Q: The target is KhpA, an RNA-binding protein from Spirochaetia: MSQATDFIEYVLENIVSQPDQLKLNEIEGPEESIIEVRVADEDVGKVIGKSGSVARALRNVVNAIGLKDDANYSVEIID

The starting antibody Fv is: VH: QVQLQESGAEVMKPGASVKISCKATGYVGRYIFFEWVKQRPGHGLEWIGEILLYDGDTYYNEKFKGKATFTADTSSNTAYMQLSSLTSEDSAVYYCARAHNEKNYWGQGTTLTVSS VL: DIELTQSPATLSVTPGDSVSLSCRASQSVGFDLHWYQQKSHESPRLLIKYARQSVSGIPSRFSGSGSGTDFTLSINSVETEDFGMYFCQQINSLPFTFGGGTKLEIK

Predicted complex (target, then binder):
Amino acid sequence: MSQATDFIEYVLENIVSQPDQLKLNEIEGPEESIIEVRVADEDVGKVIGKSGSVARALRNVVNAIGLKDDANYSVEIID
Amino acid sequence: QVQLQESGAEVMKPGASVKISCKATGYVGRYIFFEWVKQRPGHGLEWIGEILLYDGDTYYNEKFKGKATFTADTSSNTAYMQLSSLTSEDSAVYYCARAHNEKNYWGQGTTLTVSS
Amino acid sequence: DIELTQSPATLSVTPGDSVSLSCRASQSVGFDLHWYQQKSHESPRLLIKYARQSVSGIPSRFSGSGSGTDFTLSINSVETEDFGMYFCQQINSLPFTFGGGTKLEIK
């Protein structure tokens, strides 16, 4: 697992109310690696945040990790 | 493979109201933001605001508060924007766009003409 | 509101030329900057997401760079299908404002 996936896991397990339902899957593609995020239904709003603020913050950090790693990461919240 | 279909062009009189629709087909997640964008000739793109389809949570650009009102119908995956108290300044093309999970899809645009 | 200033306003080029379009933000937006293309009578199309990330279905001649306040969209070897308007949009802070656009036209 990449540093990006580890970062998302660490943050989200401390935000969500049901961390045992937190699932992350990294799918490596030719132009990007997709980090799929699954959480309990009640936690989806916490992961997204008001007007997407939490999801955007997570994406900003993993974009910075990707720049260092010469990689493109995208984050998909699967509900 | 999301596609956004907007309602058809409208010609309206000053003072009236209009409701523009944006129907999404294809994958339908519960946490989908529909964004609305105004484009007048020579004025570029203006972000009007967004609505979260799932629960109807909204954000309006301050410039459009009182002008635009967003609603949504989750059963039909359709977002709506109502524009009230129309003036000639409201004549524009209005786009809906979907910005879920870093994908960005745009409707074909709805042309609104406000004339007396 | 974060203001985005795009330059130049118009860029006239011959097909085959390589060009760079600038977008400057009034305050830092990190990587939260998208690039769009809008051809005549069409909806905008996402070209580059989060300043530098490729978008599926977009030709590889399009690339993005920059962070913070200064961003560049590069088109390597412009093709005739590339002329039109190019917009940047910041998605860092509400409202998610657009730049004024750069018109890419064929000389």
């Amino acid at each position: 697992m990449s540093q990006a996936t580890d970062f998302i896991e660490y943050v989200l397990e401390n935000i969500v109310s049901q961390p045992d339902q937190l699932k992350l899957n990294e799918i490596e593609g030719p132009e990007e690696s997709i980090i799929e995020v699954r959480v309990a239904d009640e936690d989806v709003g916490k992961v997204i945040g008001k007007s997407g603020s939490v999801a955007r913050a997570l994406r900003n950090v993993v974009n910075a990790i990707g720049l260092k790693d010469d990689a493109n990461y995208s984050v998909e919240i699967i509900d | 493979q999301v596609q956004l279909q907007e309602s058809g062009a409208e010609v309206m009189k000053p003072g009236a109201s209009v409701k523009i629709s944006c129907k999404a087909t294809g994958y339908v997640g519960r946490y989908i933001f529909f964004e609305w964008v105004k484009q007048r000739p020579g004025h570029g793109l203006e972000w009007i605001g967004e609505i979260l389809l799932y629960d109807g949570d909204t954000y309006y650009n301050e410039k459009f508060k009182g002008k635009a009102t967003f609603t949504a119908d989750t059963s039909s995956n359709t977002a709506y924007m109502q524009l009230s108290s129309l003036t000639s300044e409201d004549s524009a093309v209005y786009y809906c766009a979907r910005a879920h999970n870093e994908k960005n899809y745009w409707g074909q645009g709805t042309t609104l003409t406000v004339s007396s | 509101d974060i203001e985005l200033t795009q330059s130049p306003a118009t860029l006239s080029v011959t097909p085959g030329d390589s060009v760079s379009l600038s977008c400057r933000a009034s305050q830092s937006v990190g990587f939260d900057l998208h690039w769009y293309q809008q051809k005549s009578h069409e909806s905008p199309r996402l070209l580059i997401k989060y300043a530098r990330q490729s978008v599926s279905g977009i030709p590889s001649r399009f690339s993005g760079s920059g962070s913070g306040t200064d961003f560049t969209l590069s088109i390597n070897s412009v093709e005739t299908e590339d002329f039109g308007m190019y917009f940047c949009q910041q998605i860092n802070s509400l409202p998610f404002t657009f730049g004024g656009g750069t018109k890419l036209e064929i000389k």

Where does it sit?

A: Across helices spanning V44 to L67, the strand from N72 to I77, and nearby loops. All structures and binding effects here are predictions and may be mistaken. Antibody residues are labelled heavy or light and numbered sequentially along each chain; unlabelled residues are the target's.

Q: With that design as the reference, the first round tries heavy F33T and light L94Y. Heavy F33 rests on I48, S51 and G52, while light L94 grazes S51. What happens?

A: Predicted binding is about unchanged, so the reference stays. Heavy T33 loses those contacts, but light Y94 hydrogen-bonds to S51, perhaps compensating.

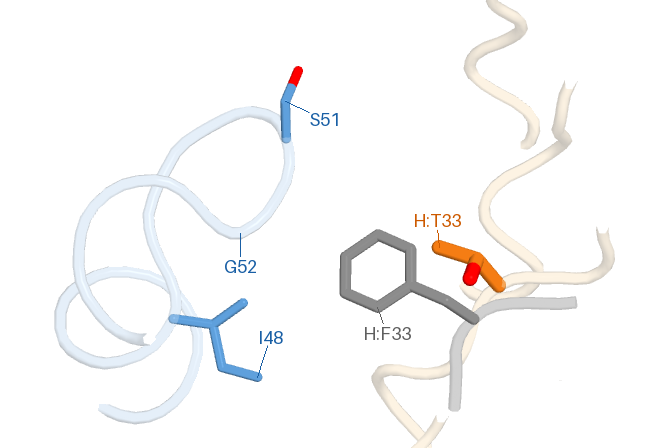
Heavy F33T beside I48, S51 and G52, with the old side chain gray, the new orange and target residues blue. Each close-up shows one of several predicted models, with close polar atoms joined by dashes; the text follows the consensus of the predictions, so the two can differ.

Q: What about heavy Y31G with light R52S? The tyrosine covers V44, G45 and I48; the arginine hydrogen-bonds to N63, A71 and N72 and lies against L67.

A: This is expected to hurt. Both small replacements only skim the target and the pose shifts, probably because hydrophobic cover and hydrogen bonds disappear together.

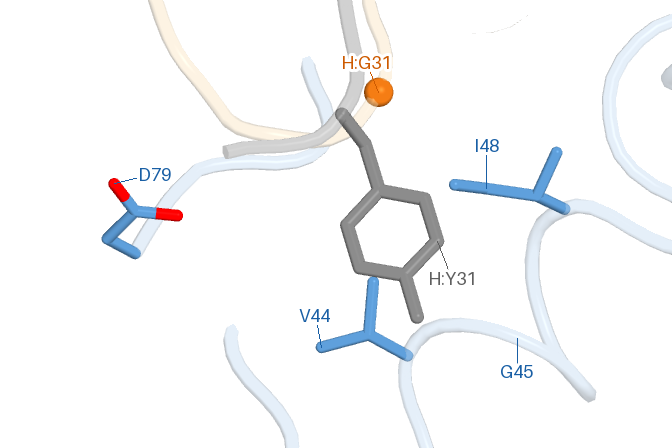
Heavy Y31G with V44, G45, I48 and D79.

Q: And light R52N with light Q53L, whose glutamine touches N72 and bonds to Y73's backbone?

A: Binding is expected to suffer. Light N52 seems too short for the arginine's bonds, and light L53, though touching N63 and N72, has no polar group for Y73.

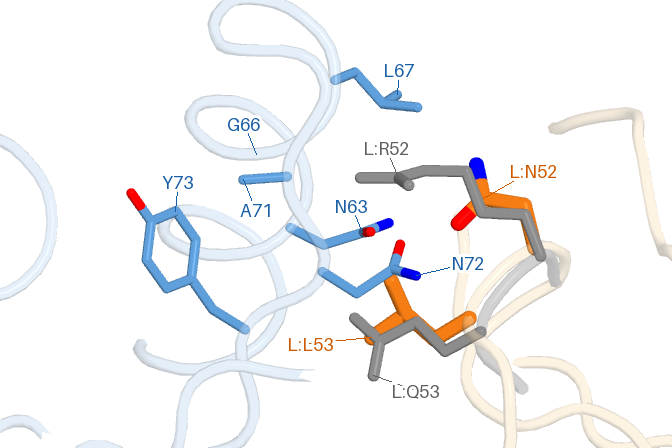
Light R52N and Q53L near N63, L67, A71, N72 and Y73.

Q: Next come heavy Y59P, light F31L and light I91L. The old residues respectively brush S51, cover N63, A64 and L67, and contact R56.

A: The trio is expected to hurt badly. No reliable pose emerges. Proline may distort CDR-H2, or the leucines may fit the helix poorly.

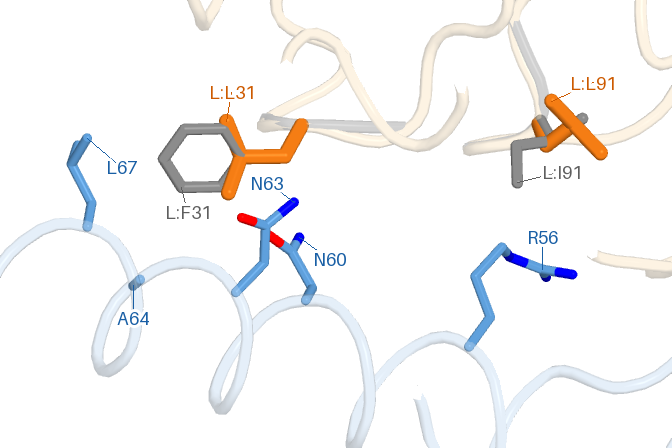
Light F31L and I91L on the reference pose, near R56, N63, A64 and L67.

Q: How do heavy H100Y and light Q53K fare? The histidine grazes I77, and the glutamine meets N72 and Y73.

A: They are expected to help, and become the reference. Light K53 keeps the bond to Y73's backbone, while heavy Y100 only brushes I77 and D79. The contacts don't explain the gain.

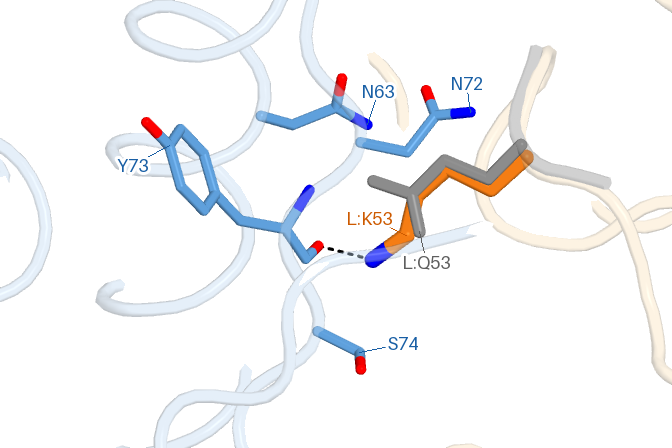
Light Q53K beside N72 and Y73.

Q: Light D32 touches R56 and hydrogen-bonds to N60. What if light D32N joins light R52N, at the N63 and N72 contact?

A: Expect that to hurt greatly. The model finds no dependable placement. Losing the arginine's reach may contribute, but neither mutation is isolated.

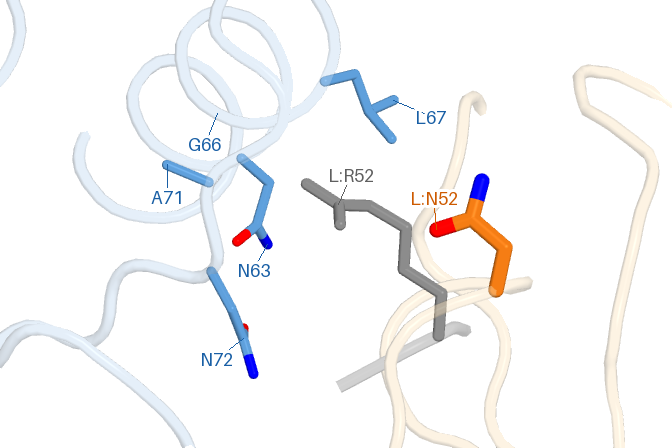
Light R52N near N63, L67, A71 and N72.

Q: Now heavy F33M and light L94R, where both old residues touch S51 and the ring also reaches I48 and G52?

A: These are expected to hurt severely. Heavy M33 retains only S51. Light R94 bonds to that residue's backbone but brings positive charge close to R56, a likely source of repulsion.

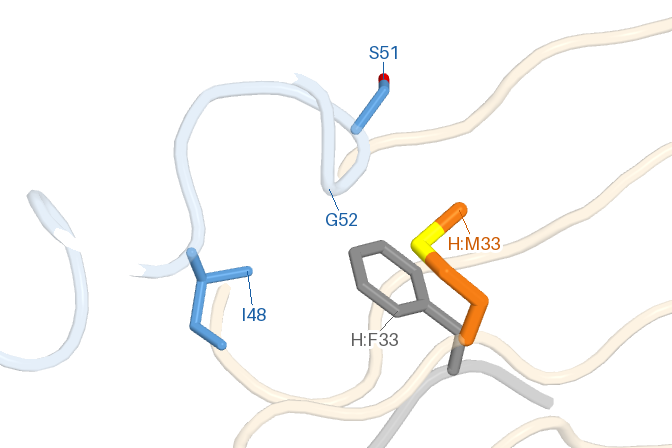
Heavy F33M with I48, S51 and G52.

Q: And heavy F33Y with light L94D, at the same S51 patch?

A: The pair is expected to hurt. Heavy Y33 bonds to the G49 and S51 backbones but leaves I48, and light D94 scarcely reaches S51. The new bonds apparently cannot offset packing lost here and at A64 and L67.

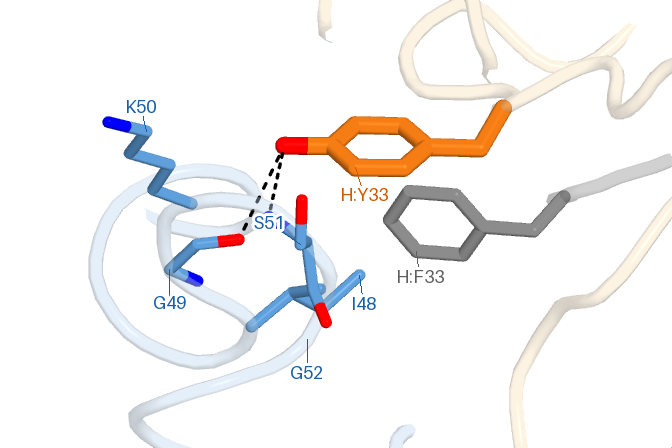
Heavy F33Y beside I48, G49, S51 and G52.

Q: Heavy E102 forms a salt bridge with R59, touches S74 and bonds to V75's backbone; light N92 grazes R56. What of heavy E102S with light N92S?

A: They are expected to hurt sharply, leaving the pose uncertain. Serine lacks glutamate's charge and reach, making the R59 bridge the likelier loss to matter.

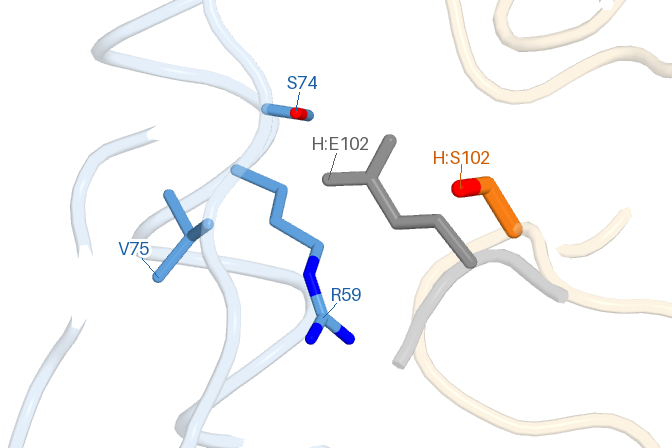
Heavy E102S on the reference pose, with R59, S74 and V75.

Q: Suppose heavy F33H replaces the ring over I48, S51 and G52, and light F96Q the one against R56?

A: Little change is expected, and the reference stands. Heavy H33 keeps S51 and light Q96 loses contact. A new salt bridge from light D32 to R56 may compensate.

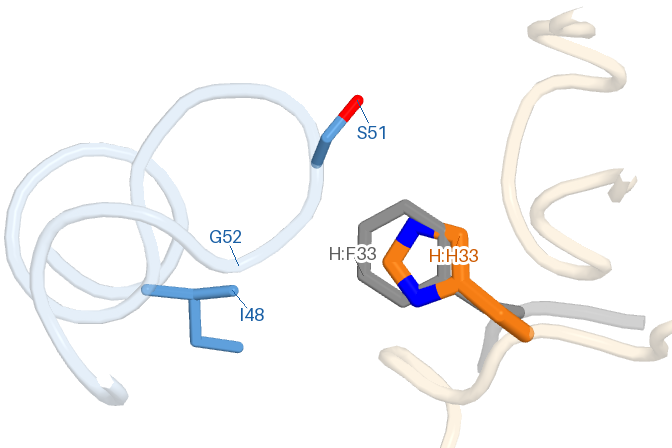
Heavy F33H near I48, S51 and G52.

Q: Heavy Y54 has no lasting contact, and heavy Y100 skims I77 and D79. What do heavy Y54K and Y100H do?

A: Together they are expected to help, and are carried forward. The restored histidine hydrogen-bonds to D79. Heavy K54 touches nothing steadily but might suit this acidic target. The reversion also suggests light Q53K drove the earlier gain.

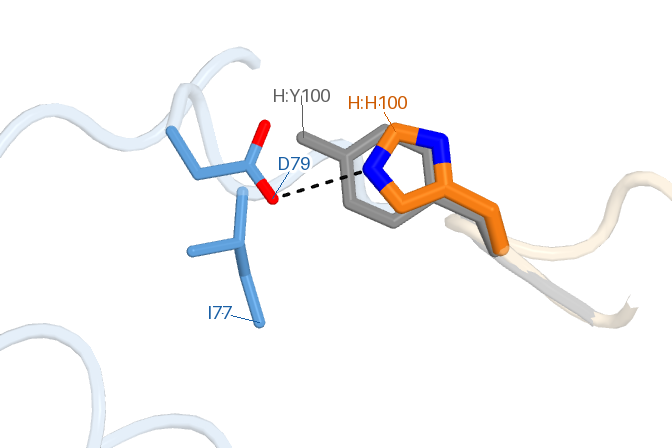
Heavy Y100H with I77 and D79.

Q: Then heavy N101R and light F31E? The asparagine bonds to R59 and I77's backbone; the phenylalanine lies along N60, N63 and A64.

A: Predicted binding is hurt heavily. No convincing pose remains. Arginine could crowd and repel R59, while glutamate puts charge where a ring covered the helix.

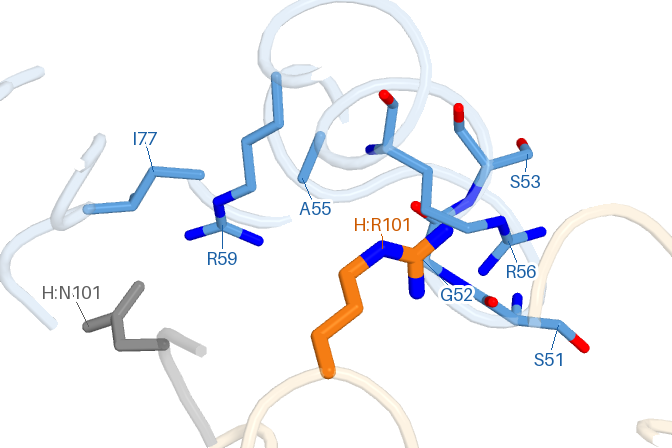
Heavy N101R on the reference pose, near R56, R59 and I77.

Q: What about heavy R30K and light G30L? The arginine forms a salt bridge with D41 and bonds to D79; the glycine hardly meets N60.

A: This round is expected to help and gives the new reference. Heavy K30 keeps D79 but loses D41. Light L30 settles against N60, plausibly adding packing that glycine cannot.

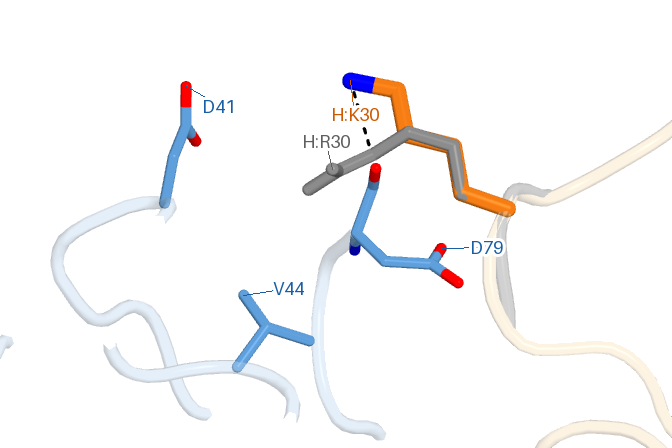
Heavy R30K with D41, V44 and D79.

Q: Consider heavy D55N, light R52N and light V55A. The aspartate has no stable contact, the arginine bonds to N63, A71 and N72, and the valine brushes E31.

A: The combination is expected to hurt. Light N52 holds only N63, and the others make no firm contact, again pointing to the shortened side chain.

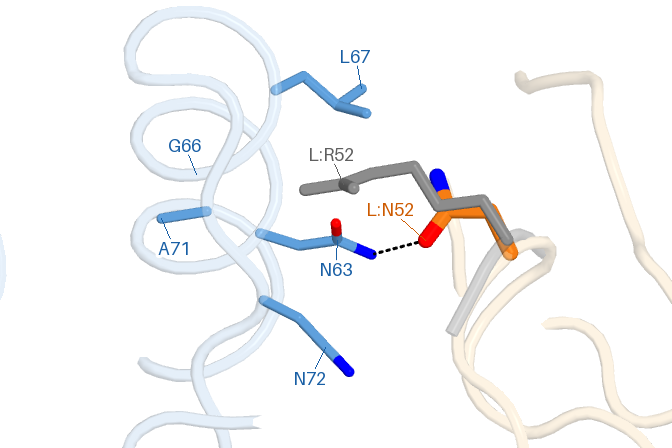
Light R52N with N63, L67, A71 and N72.

Q: And light D32N, S54R and V55A? The aspartate meets R56 and N60, the serine grazes E31 and N72, and the valine grazes E31.

A: These are expected to help, so the reference takes them on. Light N32 keeps both contacts, light A55 has none, and light R54 skims E31, perhaps with some charge attraction. Packing grows elsewhere at R56, N60 and N72. Light D32N and V55A thus look tolerable, casting more suspicion on light R52N.

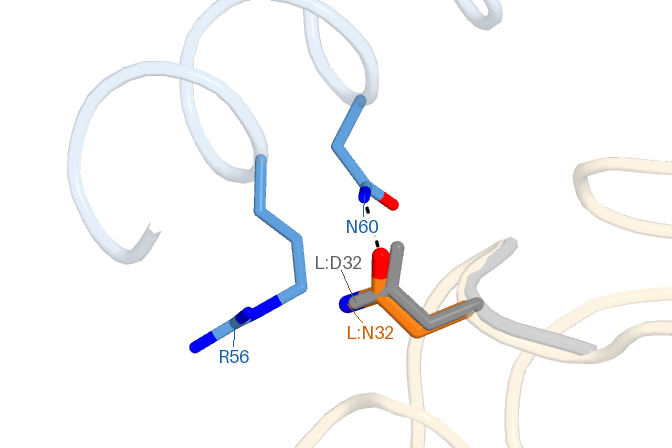
Light D32N beside R56 and N60.

Q: How about heavy I32A, heavy K103D and light R52F? The isoleucine has no steady partner, the lysine pairs with E76, and the arginine bonds around N63.

A: The expected effect is roughly neutral, and the reference holds. Heavy A32 and D103 make no contact. Light F52 rests on N63 and L67, so its bulk, with new heavy-chain contacts at D79, may offset the lost polar bonds.

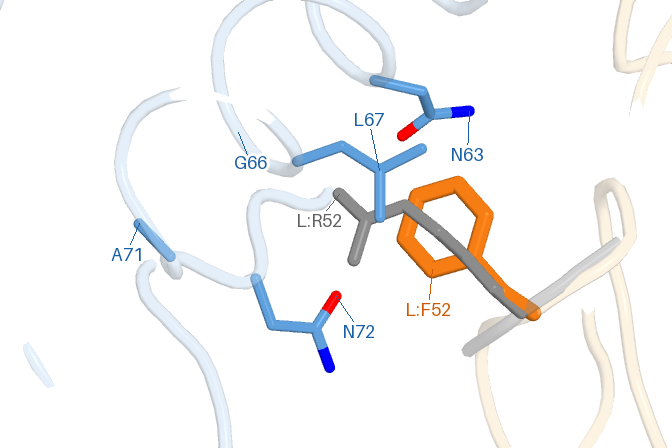
Light R52F near N63, L67, A71 and N72.

Q: Which design comes out best?

A: The one with heavy R30K and Y54K plus light G30L, D32N, Q53K, S54R and V55A. It has a confidently modelled interface and is predicted to bind far better than the start: VH: QVQLQESGAEVMKPGASVKISCKATGYVGKYIFFEWVKQRPGHGLEWIGEILLKDGDTYYNEKFKGKATFTADTSSNTAYMQLSSLTSEDSAVYYCARAHNEKNYWGQGTTLTVSS VL: DIELTQSPATLSVTPGDSVSLSCRASQSVLFNLHWYQQKSHESPRLLIKYARKRASGIPSRFSGSGSGTDFTLSINSVETEDFGMYFCQQINSLPFTFGGGTKLEIK

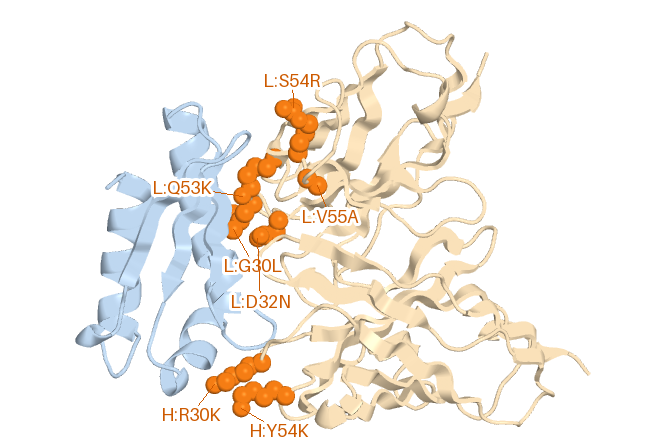
The final complex, target pale blue and antibody pale orange, with changed side chains as orange spheres.

Q: What does this target want from a binder?

A: Mutations came in groups, so individual roles are inferred. The predictions favor aromatic cover from heavy Y31 over V44 to I48 and light F31 over N60 to L67, with light L30 alongside. Around R59 and the strand, they favor polar heavy N101 and acidic heavy E102. Light position 52 wants a large side chain, arginine or possibly phenylalanine, and light 53 a hydrogen-bond donor such as lysine. Heavy 33 is more forgiving, depending on accompanying mutations. Added positive charge appears in every improvement or is retained by it, but is best kept away from R56 and R59. Avoid that charge clash, and avoid shrinking heavy Y31, heavy E102 or light R52.